User: What surface of the target, a cystatin domain-containing protein from Schizophora, does this nanobody cover?

Target: MATLQMTGGITPVSDLKKVEDDLKVSLSKLAAGDDGPHYTLGKIYSATVQIVQGTKTKIVADLIDRNGKTKKCGVTIWSRPWLPNGIQVTFDCDGEPQVVRTHDP

Starting nanobody: EVQLVESGGGLVQPGGSLTLSCAASGFTFSLWMMAWYRQAPGKKRELVAGIAQYNVTAYMDSVKGRFTISRDNAKNSVYLQMNSLRAEDTAVYYCARAYGIDPDDLSVVSSWGQGTLVTVSS

A model of the two together, with the target as the first chain:
């Protein structure tokens, strides 16, 4: 499979509702696993999309942990829907080490 | 099986408009990038426009301001609105499902439609 790239750079997303829906799906799938992470979604502040091999959507959002504590996080979803476990989610939450997980599309 | 079925091609006068449609099936449409390509006689197939999730779009300079790509995930469809058509827009137009949008590398295309002919002539 050849290297894939779109002309142009990072694009802000104006329709955050669709981003919210997709992020909720990813959070739910990861929270169902024993290793988590176990977050529910609070507020989304912004998102951008970059065309790469697939897409990288970078989201700034509040995530709510099992204890009800809200954390401000950068969440990157790298979507390659042709791959098994092709949705990669990276969590960059304030004061915590980065966490990387995958799930099926 | 993946199917991409174009429609809407035809004969149009210079300065006119056409809307191309592509009905998709056999895959999770909303997760994939889609694109329109075209091939004029004696020329190689070239990118026209691409669209990713969340309606993020890109256009080749030759069509910017005249063509608009859009998608309707509920209908599994992608569209190309072509305005201010010129003779050089004459080509077979192909719907494509893609791993990415790259004007220099056709191997990013996962699947092609059959094509629909657009002729711009007086």
């Amino acid at each position: 499979m050849a290297t894939l790239q779109m002309t142009g750079g990072i694009t802000p997303v104006s329709d955050l509702k669709k981003v919210e829906d997709d992020l909720k799906v990813s959070l739910s799938k990861l929270a169902a696993g024993d290793d988590g992470p176990h977050y529910t979604l609070g507020k989304i502040y912004s998102a951008t999309v970059q065309i790469v091999q697939g897409t990288k959507t970078k989201i700034v959002a509040d995530l709510i942990d099992r204890n009800g504590k809200t954390k401000k996080c950068g969440v990157t979803i790298w979507s390659r829907p042709w791959l098994p476990n092709g949705i990669q989610v990276t969590f960059d939450c304030d004061g915590e080490p980065q966490v990387v997980r995958t799930h099926d599309p | 099986e993946v199917q991409l079925v174009e429609s809407g091609g035809g004969l149009v006068q210079p300065g006119g408009s056409l809307t191309l449609s592509c009905a998709a099936s056999g895959f999770t449409f909303s997760l994939w990038m889609m694109a329109w390509y075209r091939q004029a006689p004696g020329k190689k197939r070239e990118l026209v426009a691409g669209i990713a999730q969340y309606n993020v779009t890109a256009y080749m300079d030759s069509v910017k301001g005249r063509f608009t790509i859009s998608r309707d995930n509920a209908k599994n469809s992608v569209y190309l609105q072509m305005n201010s058509l010129r003779a050089e827009d004459t080509a077979v137009y192909y719907c494509a499902r893609a791993y990415g949008i790259d004007p220099d590398d056709l191997s990013v295309v996962s699947s092609w439609g059959q094509g629909t002919l657009v002729t711009v002539s007086s």

Expert: It covers the target's strand residues Val49, Ile51, Thr55 and Thr57, the helix residues Lys18, Val19 and Asp22, and loops bearing Met6, Thr11, Gly54, Pro81 and Trp82, among others. Numbering runs sequentially along each chain, with no antibody scheme. All structures and outcomes here are computed, and none is measured. Each round makes replacements in the incumbent, the best binder so far, and is judged against it.

User: Choose one label for the predicted effect of p.Asn55Trp, p.Tyr99Ile and p.Val108Leu together: beneficial, detrimental or neutral.

Expert: Detrimental, so the starting design stays. In CDR2, Trp55 rests against target Lys18, where asparagine has no stable partner. In CDR3, Ile99 keeps tyrosine's backbone hydrogen bond to target Gly54 and its packing against Trp82, while Leu108 newly grazes target Gln53. These contacts do not explain the decline.

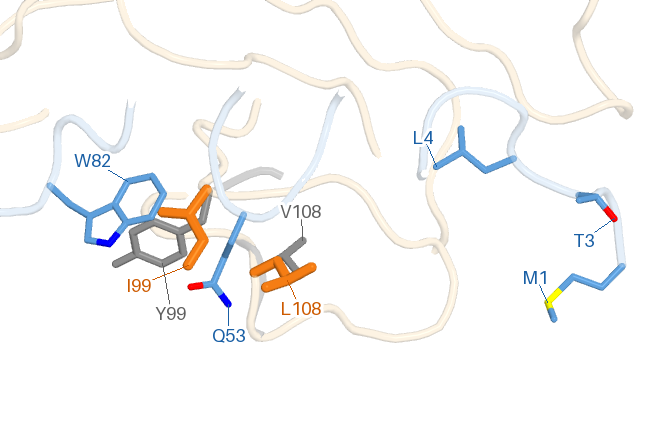
Replacements p.Tyr99Ile and p.Val108Leu, old side chains gray and new ones orange, with target Leu4, Gln53 and Trp82 in blue. The close-ups each come from a single predicted structure, whose polar contacts are dashed; the text follows the consensus of the predictions, so the two can differ.

User: True or false: p.Leu31Phe strengthens predicted binding.

Expert: False; predicted binding gets far weaker. The binder's Leu31, in CDR1, lies against target Pro81 and Pro105, and with phenylalanine the nanobody cannot be placed reliably. The larger, rigid ring may fit poorly beside the prolines. Leucine stays.

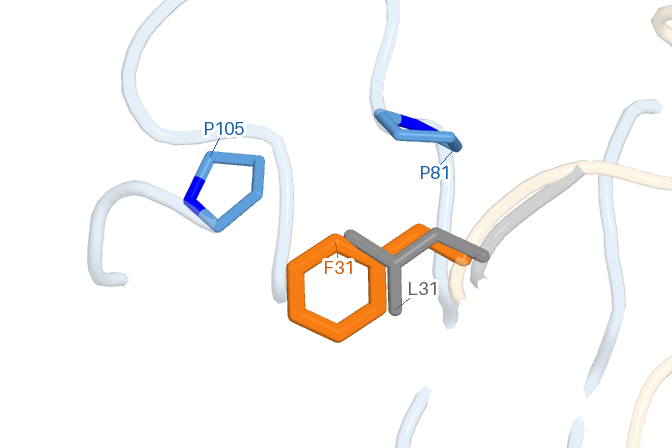
Replacement p.Leu31Phe with target Pro81 and Pro105.

User: Does p.Ser107Lys make this a weaker binder in the predictions?

Expert: No, predicted binding is about the same. Neither serine nor lysine makes a lasting target contact from this CDR3 position, which probably leaves the added charge with little to act on. The incumbent keeps serine.

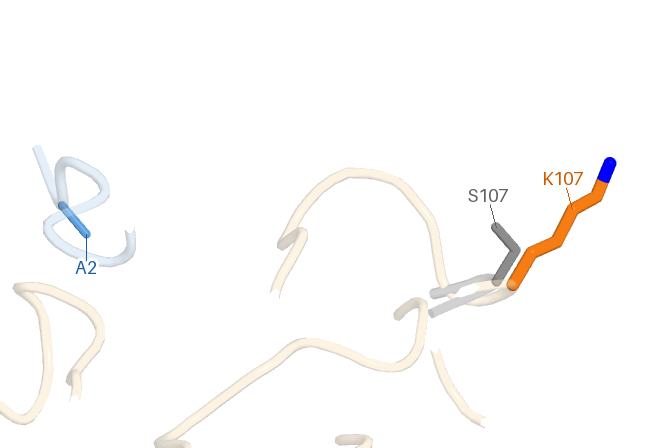
Replacement p.Ser107Lys with target Ala2.

User: Classify p.Tyr54Ala as affinity-enhancing, affinity-reducing or neutral, as modelled.

Expert: Strongly affinity-reducing in the model, and not kept. The binder's Tyr54, in CDR2, spans helix and strands, touching target Val13, Lys18, Val19, Asp22, Val49 and Thr57 and hydrogen bonding to Asp22. Alanine offers neither ring nor hydroxyl, and the variant has no dependable pose, suggesting that an anchor is gone.

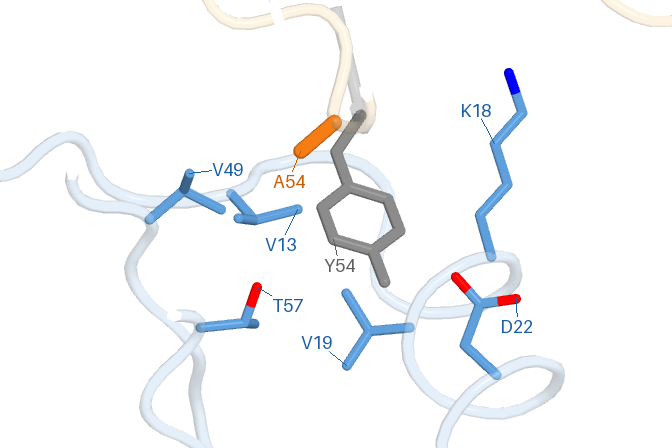
Replacement p.Tyr54Ala, laid onto the earlier design's pose, with target Val13, Lys18, Val19, Asp22, Val49 and Thr57.

User: Is p.Tyr99Trp with p.Ile101Trp predicted to be beneficial, detrimental or neutral?

Expert: Detrimental by a wide margin, and both are dropped. The binder's Tyr99 pairs its backbone with target Gly54 and leans on Trp82, while its Ile101 only brushes target Met6, Thr7 and Ile51. Two tryptophans may crowd CDR3, but the variant's placement is uncertain and neither can be blamed alone.

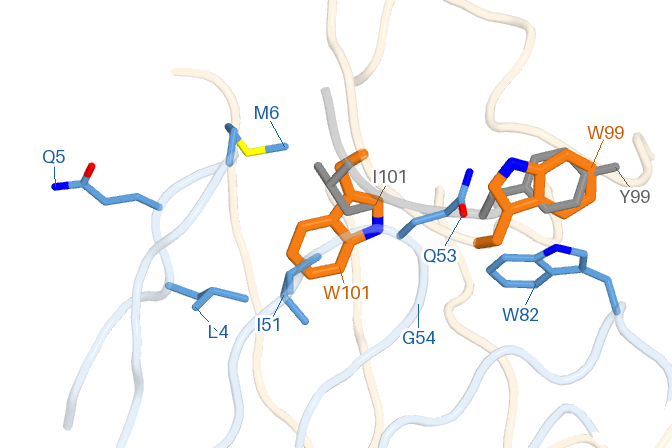
Replacements p.Tyr99Trp and p.Ile101Trp with target Met6, Ile51, Gly54 and Trp82.

User: True or false: p.Ile101Met with p.Val108Ser strengthens modelled binding.

Expert: False; modelled binding weakens, and the incumbent stands. The binder's Ile101 touches the target only lightly and its Val108 has no steady contact, yet the variant lacks a trustworthy pose. Perhaps these branched, nonpolar residues help shape CDR3, but the contacts give no clear cause.

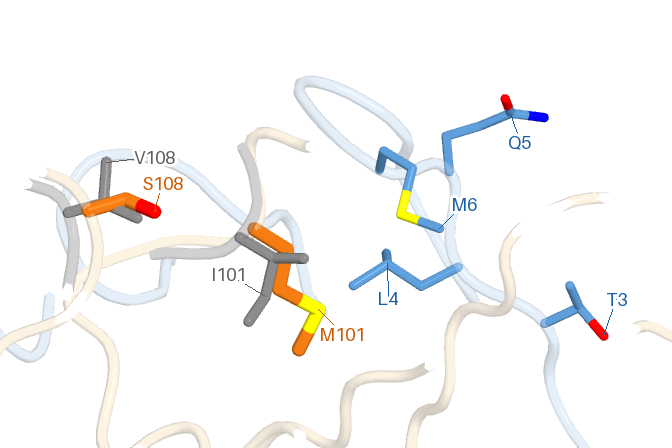
Replacements p.Ile101Met and p.Val108Ser with target Thr3, Leu4, Gln5 and Met6.

User: Is p.Tyr54Phe expected to make the nanobody a weaker binder?

Expert: Yes, it is predicted to be far weaker, so tyrosine stays. Phenylalanine keeps the ring but lacks the hydroxyl that bonds to target Asp22, and no reliable complex emerges. Since only that group differs, the hydrogen bond probably matters greatly: a carboxylate covered by a ring is costly to leave without a partner.

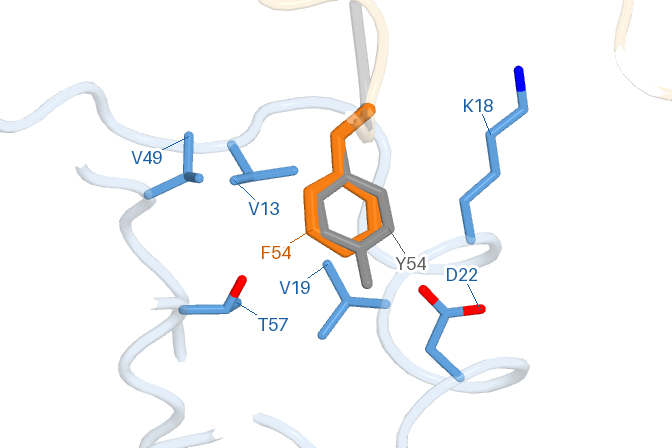
Replacement p.Tyr54Phe with target Lys18, Val19, Asp22 and Val49.

User: How does p.Val56Trp classify for predicted affinity: enhancing, reducing or neutral?

Expert: It sharply reduces predicted affinity and is discarded. The binder's Val56, in CDR2, nestles against target Thr11 and Val49. With tryptophan the pose is unresolved, plausibly because a space suited to valine cannot hold a double ring.

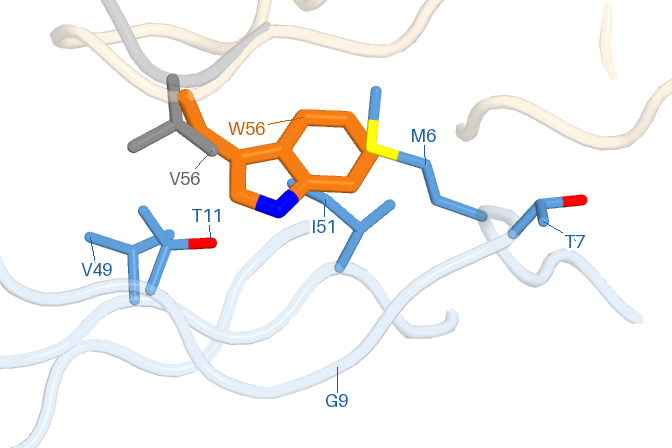
Replacement p.Val56Trp, laid onto the earlier design's pose, with target Met6, Thr11, Val49 and Ile51.

User: Choose a label for the computed effect of p.Gln53Ile: beneficial, detrimental or neutral.

Expert: Beneficial, and this variant becomes the incumbent. The binder's Gln53, in CDR2, both touches and hydrogen bonds to target Thr55; isoleucine keeps only the packing. The binder's Leu31 also loses contact with target Pro105. The contacts alone do not explain the gain, though a compact nonpolar side chain may suit this strand surface, being cheaper to remove from water than an amide.

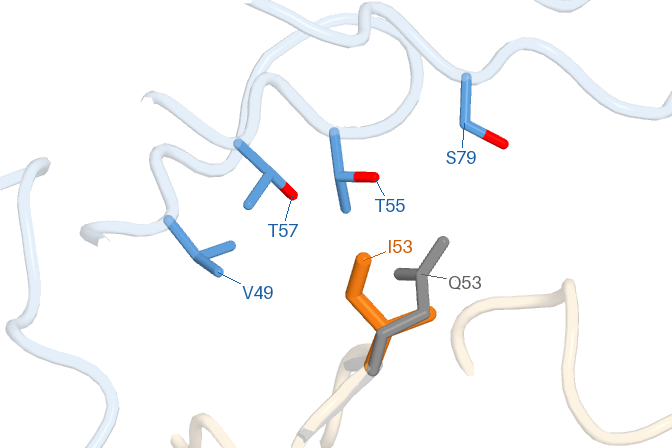
Replacement p.Gln53Ile with target Val49, Thr55, Thr57 and Ser79.

User: True or false: combining p.Leu31Val, p.Tyr54Leu and p.Asp104Ile strengthens predicted binding.

Expert: False; predicted binding is much weaker, and none is kept. In the incumbent, Leu31 meets target Pro81, Tyr54 bonds to target Asp22, and Asp104 in CDR3 has no regular partner. The variant cannot be positioned with confidence. Earlier rounds make the lost tyrosine a likely cause, though this round does not isolate it.

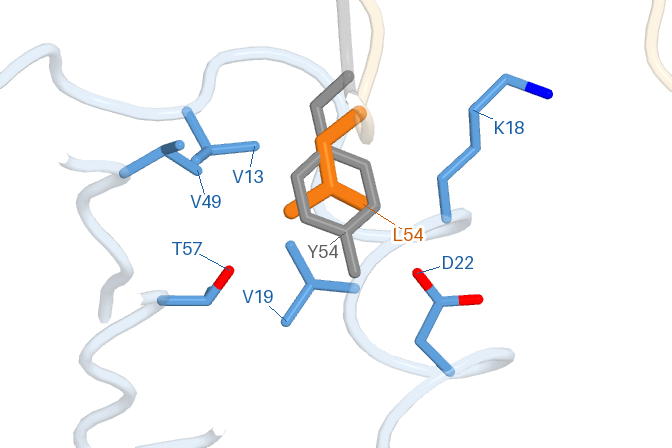
Replacement p.Tyr54Leu with target Val13, Val19, Asp22 and Thr57.

User: Do p.Met33Leu and p.Gly100Thr together make a weaker binder, as computed?

Expert: No, a stronger one by prediction, and both join Ile53 in the incumbent. In CDR1, Leu33 keeps methionine's contacts with target Ile51 and Gly54 but loses Thr55. In CDR3, Thr100 hydrogen bonds to the backbone of target Val52, which glycine merely skims. The binder's Val56 also gains contact with target Ile51. The new bond and a less flexible loop may help, but the credit belongs to the pair.

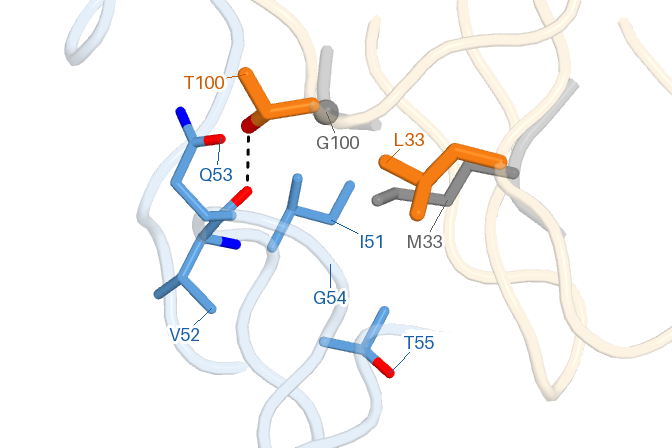
Replacements p.Met33Leu and p.Gly100Thr with target Ile51, Val52, Gly54 and Thr55.

User: Classify the variant with p.Ile53Leu, p.Thr100Asn and p.Ile101Phe: is it expected to enhance affinity, reduce it or be neutral?

Expert: It is expected to reduce affinity greatly, so the incumbent holds. The binder's Leu53 still meets target Thr55, and its Phe101 lies against target Ile51, as Ile101 now does. Its Asn100 touches target Val52 without threonine's hydrogen bond. The pose shifts, and binder Val56 parts from target Ile51, suggesting a disturbed fit that cannot be pinned on one replacement.

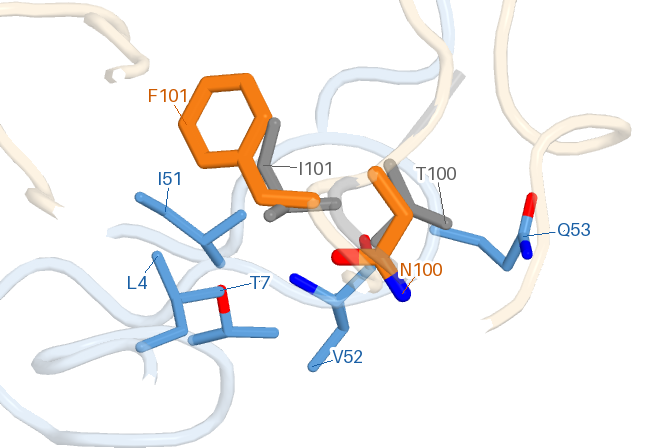
Replacements p.Ile101Phe and p.Thr100Asn with target Thr7, Ile51, Val52 and Gln53.

User: Which label fits the prediction for p.Val56Met: beneficial, detrimental or neutral?

Expert: Heavily detrimental, so valine remains. Methionine keeps valine's contacts with target Thr11, Val49 and Ile51 and adds Met6, so lost packing is not the explanation. Together with the tryptophan result, this suggests that the position needs a small side chain, even when a longer one reaches more of the target.

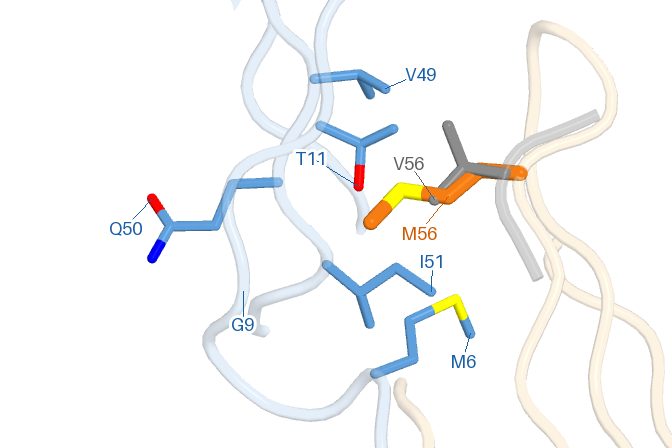
Replacement p.Val56Met with target Met6, Thr11, Val49 and Ile51.

User: True or false: p.Asn55Asp, p.Ala98Leu and p.Ser110Asp together strengthen computed binding.

Expert: True, computed binding improves, and all three enter the incumbent. The binder's Asp55 forms a salt bridge with target Lys18, where neutral asparagine has no lasting contact. Its CDR3 positions 98 and 110 have no steady target partner before or after. Elsewhere, binder Leu33 gains target Thr55 and binder Ile53 gains target Val49, while binder Val56 loses target Ile51. The charge pair is a plausible cause, but indirect effects from CDR3 cannot be excluded.

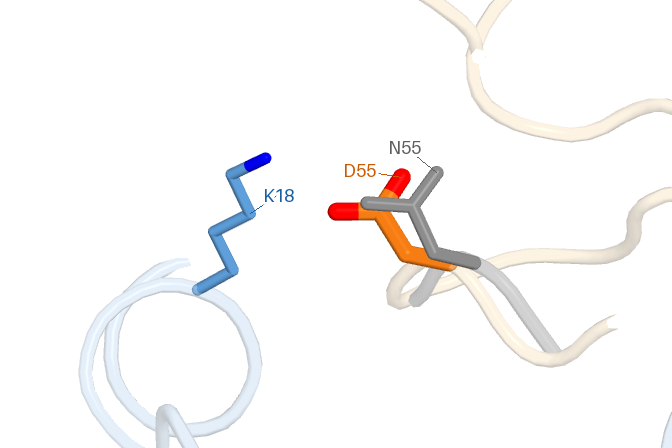
Replacement p.Asn55Asp with target Lys18.

User: Do p.Ile53Leu, p.Ile101Met and p.Leu106Asp make a weaker binder in the model?

Expert: Yes, modelled binding is weaker, and they are set aside. The binder's Leu53 only grazes target Val49 and Thr55, which isoleucine sits against, perhaps because it branches closer to the backbone. Its Met101 retains the incumbent's backbone hydrogen bond to target Thr7 and contact with Ile51, but loses Met6. Position 106 in CDR3 makes no stable contact either way. Looser packing may account for the decline.

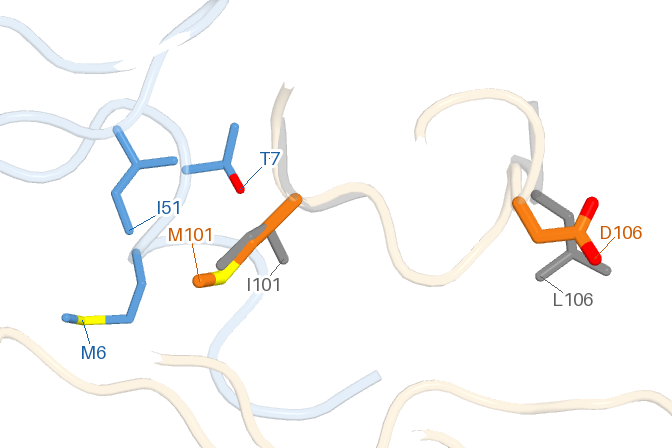
Replacements p.Ile101Met and p.Leu106Asp with target Met6, Thr7 and Ile51.

User: Classify p.Ile53Gln with p.Thr100Asp and p.Ile101Phe by predicted affinity: enhancing, reducing or neutral.

Expert: Predicted affinity is steeply reduced, leaving the incumbent in place. The binder's Gln53 trades packing against target Val49 and Thr55 for a hydrogen bond to Thr55. Its Asp100 touches target Val52 and Gln53 but loses the bond to the Val52 backbone. Its Phe101 keeps target Ile51 while losing Met6 and the Thr7 bond, and its Tyr54 loses target Val49. Any of these losses could contribute.

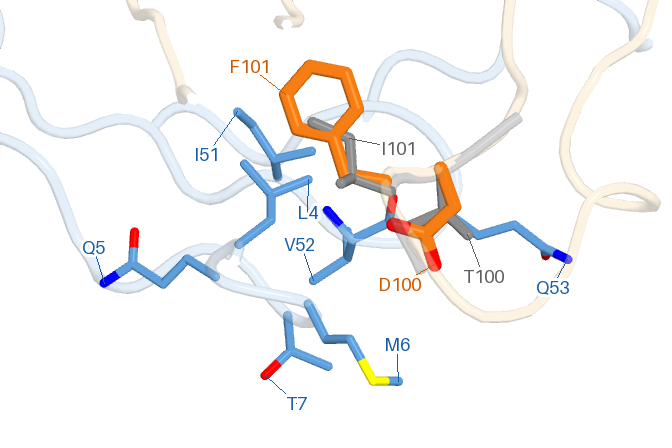
Replacements p.Ile101Phe and p.Thr100Asp with target Met6, Thr7, Ile51, Val52 and Gln53.

User: Choose one label for p.Ile53Gln with p.Thr100Asn, as predicted: beneficial, detrimental or neutral.

Expert: Detrimental, and neither is adopted. The binder's Gln53 again exchanges packing for a hydrogen bond to target Thr55. Its Asn100 preserves the bond to the target's Val52 backbone but rests against Val52 instead of target Gln53, and binder Met60 gains contact with target Leu4. The result agrees with the earlier preference for isoleucine at 53, though asparagine's share is unknown.

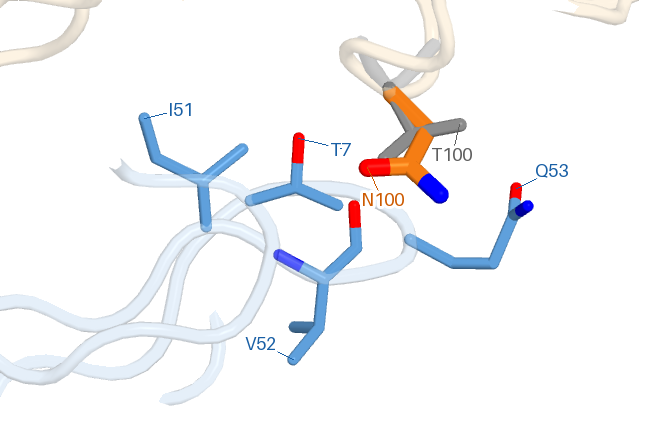
Replacement p.Thr100Asn with target Thr7, Ile51, Val52 and Gln53.

User: Which design is best overall, and what does this target want from a binder?

Expert: The best carries p.Met33Leu, p.Gln53Ile, p.Asn55Asp, p.Ala98Leu, p.Gly100Thr and p.Ser110Asp. It is predicted to be far better than the start, with a confidently modelled interface.

Final nanobody: EVQLVESGGGLVQPGGSLTLSCAASGFTFSLWLMAWYRQAPGKKRELVAGIAIYDVTAYMDSVKGRFTISRDNAKNSVYLQMNSLRAEDTAVYYCARLYTIDPDDLSVVDSWGQGTLVTVSS

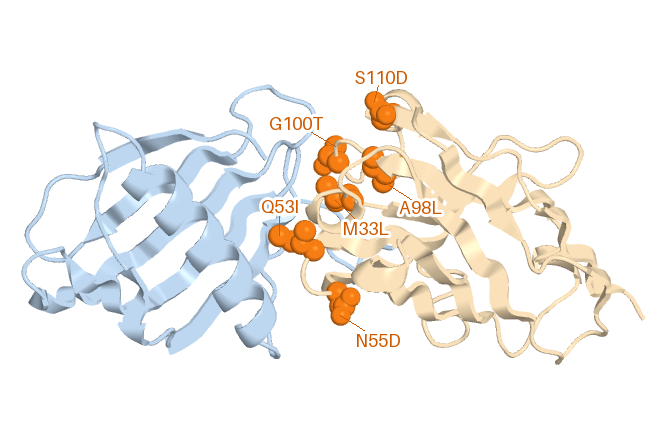
The whole final complex, target pale blue and binder pale orange, with side chains that differ from the start as orange spheres.

The predictions favor a CDR2 built around Tyr54, with its ring across the target's helix and strands and its hydroxyl bonded to target Asp22. Beside it they favor compact, branched side chains: Ile53 against target Val49 and Thr55, and Val56 against target Thr11 and Val49. In CDR1, leucine at 31 suits the target's prolines better than phenylalanine. Single replacements support each of these choices.

Support comes only from combinations for an acidic binder residue at 55 facing target Lys18, leucine at 33 over target Ile51, threonine at 100 bonding to the target's Val52 backbone, and isoleucine at 101 against target Met6 and Ile51. The binder's aromatic Trp32 and Tyr99 cover target Trp82, and its Ala58 and Pro103 meet target Met6, though none is tested alone.

The predictions argue against replacing the binder's Tyr54, even with phenylalanine, and against enlarging positions 31 or 56. Every combination that puts leucine at 53 or replaces Ile101 also fares worse. On this surface, an extra contact or hydrogen bond appears to be no substitute for a side chain that fits.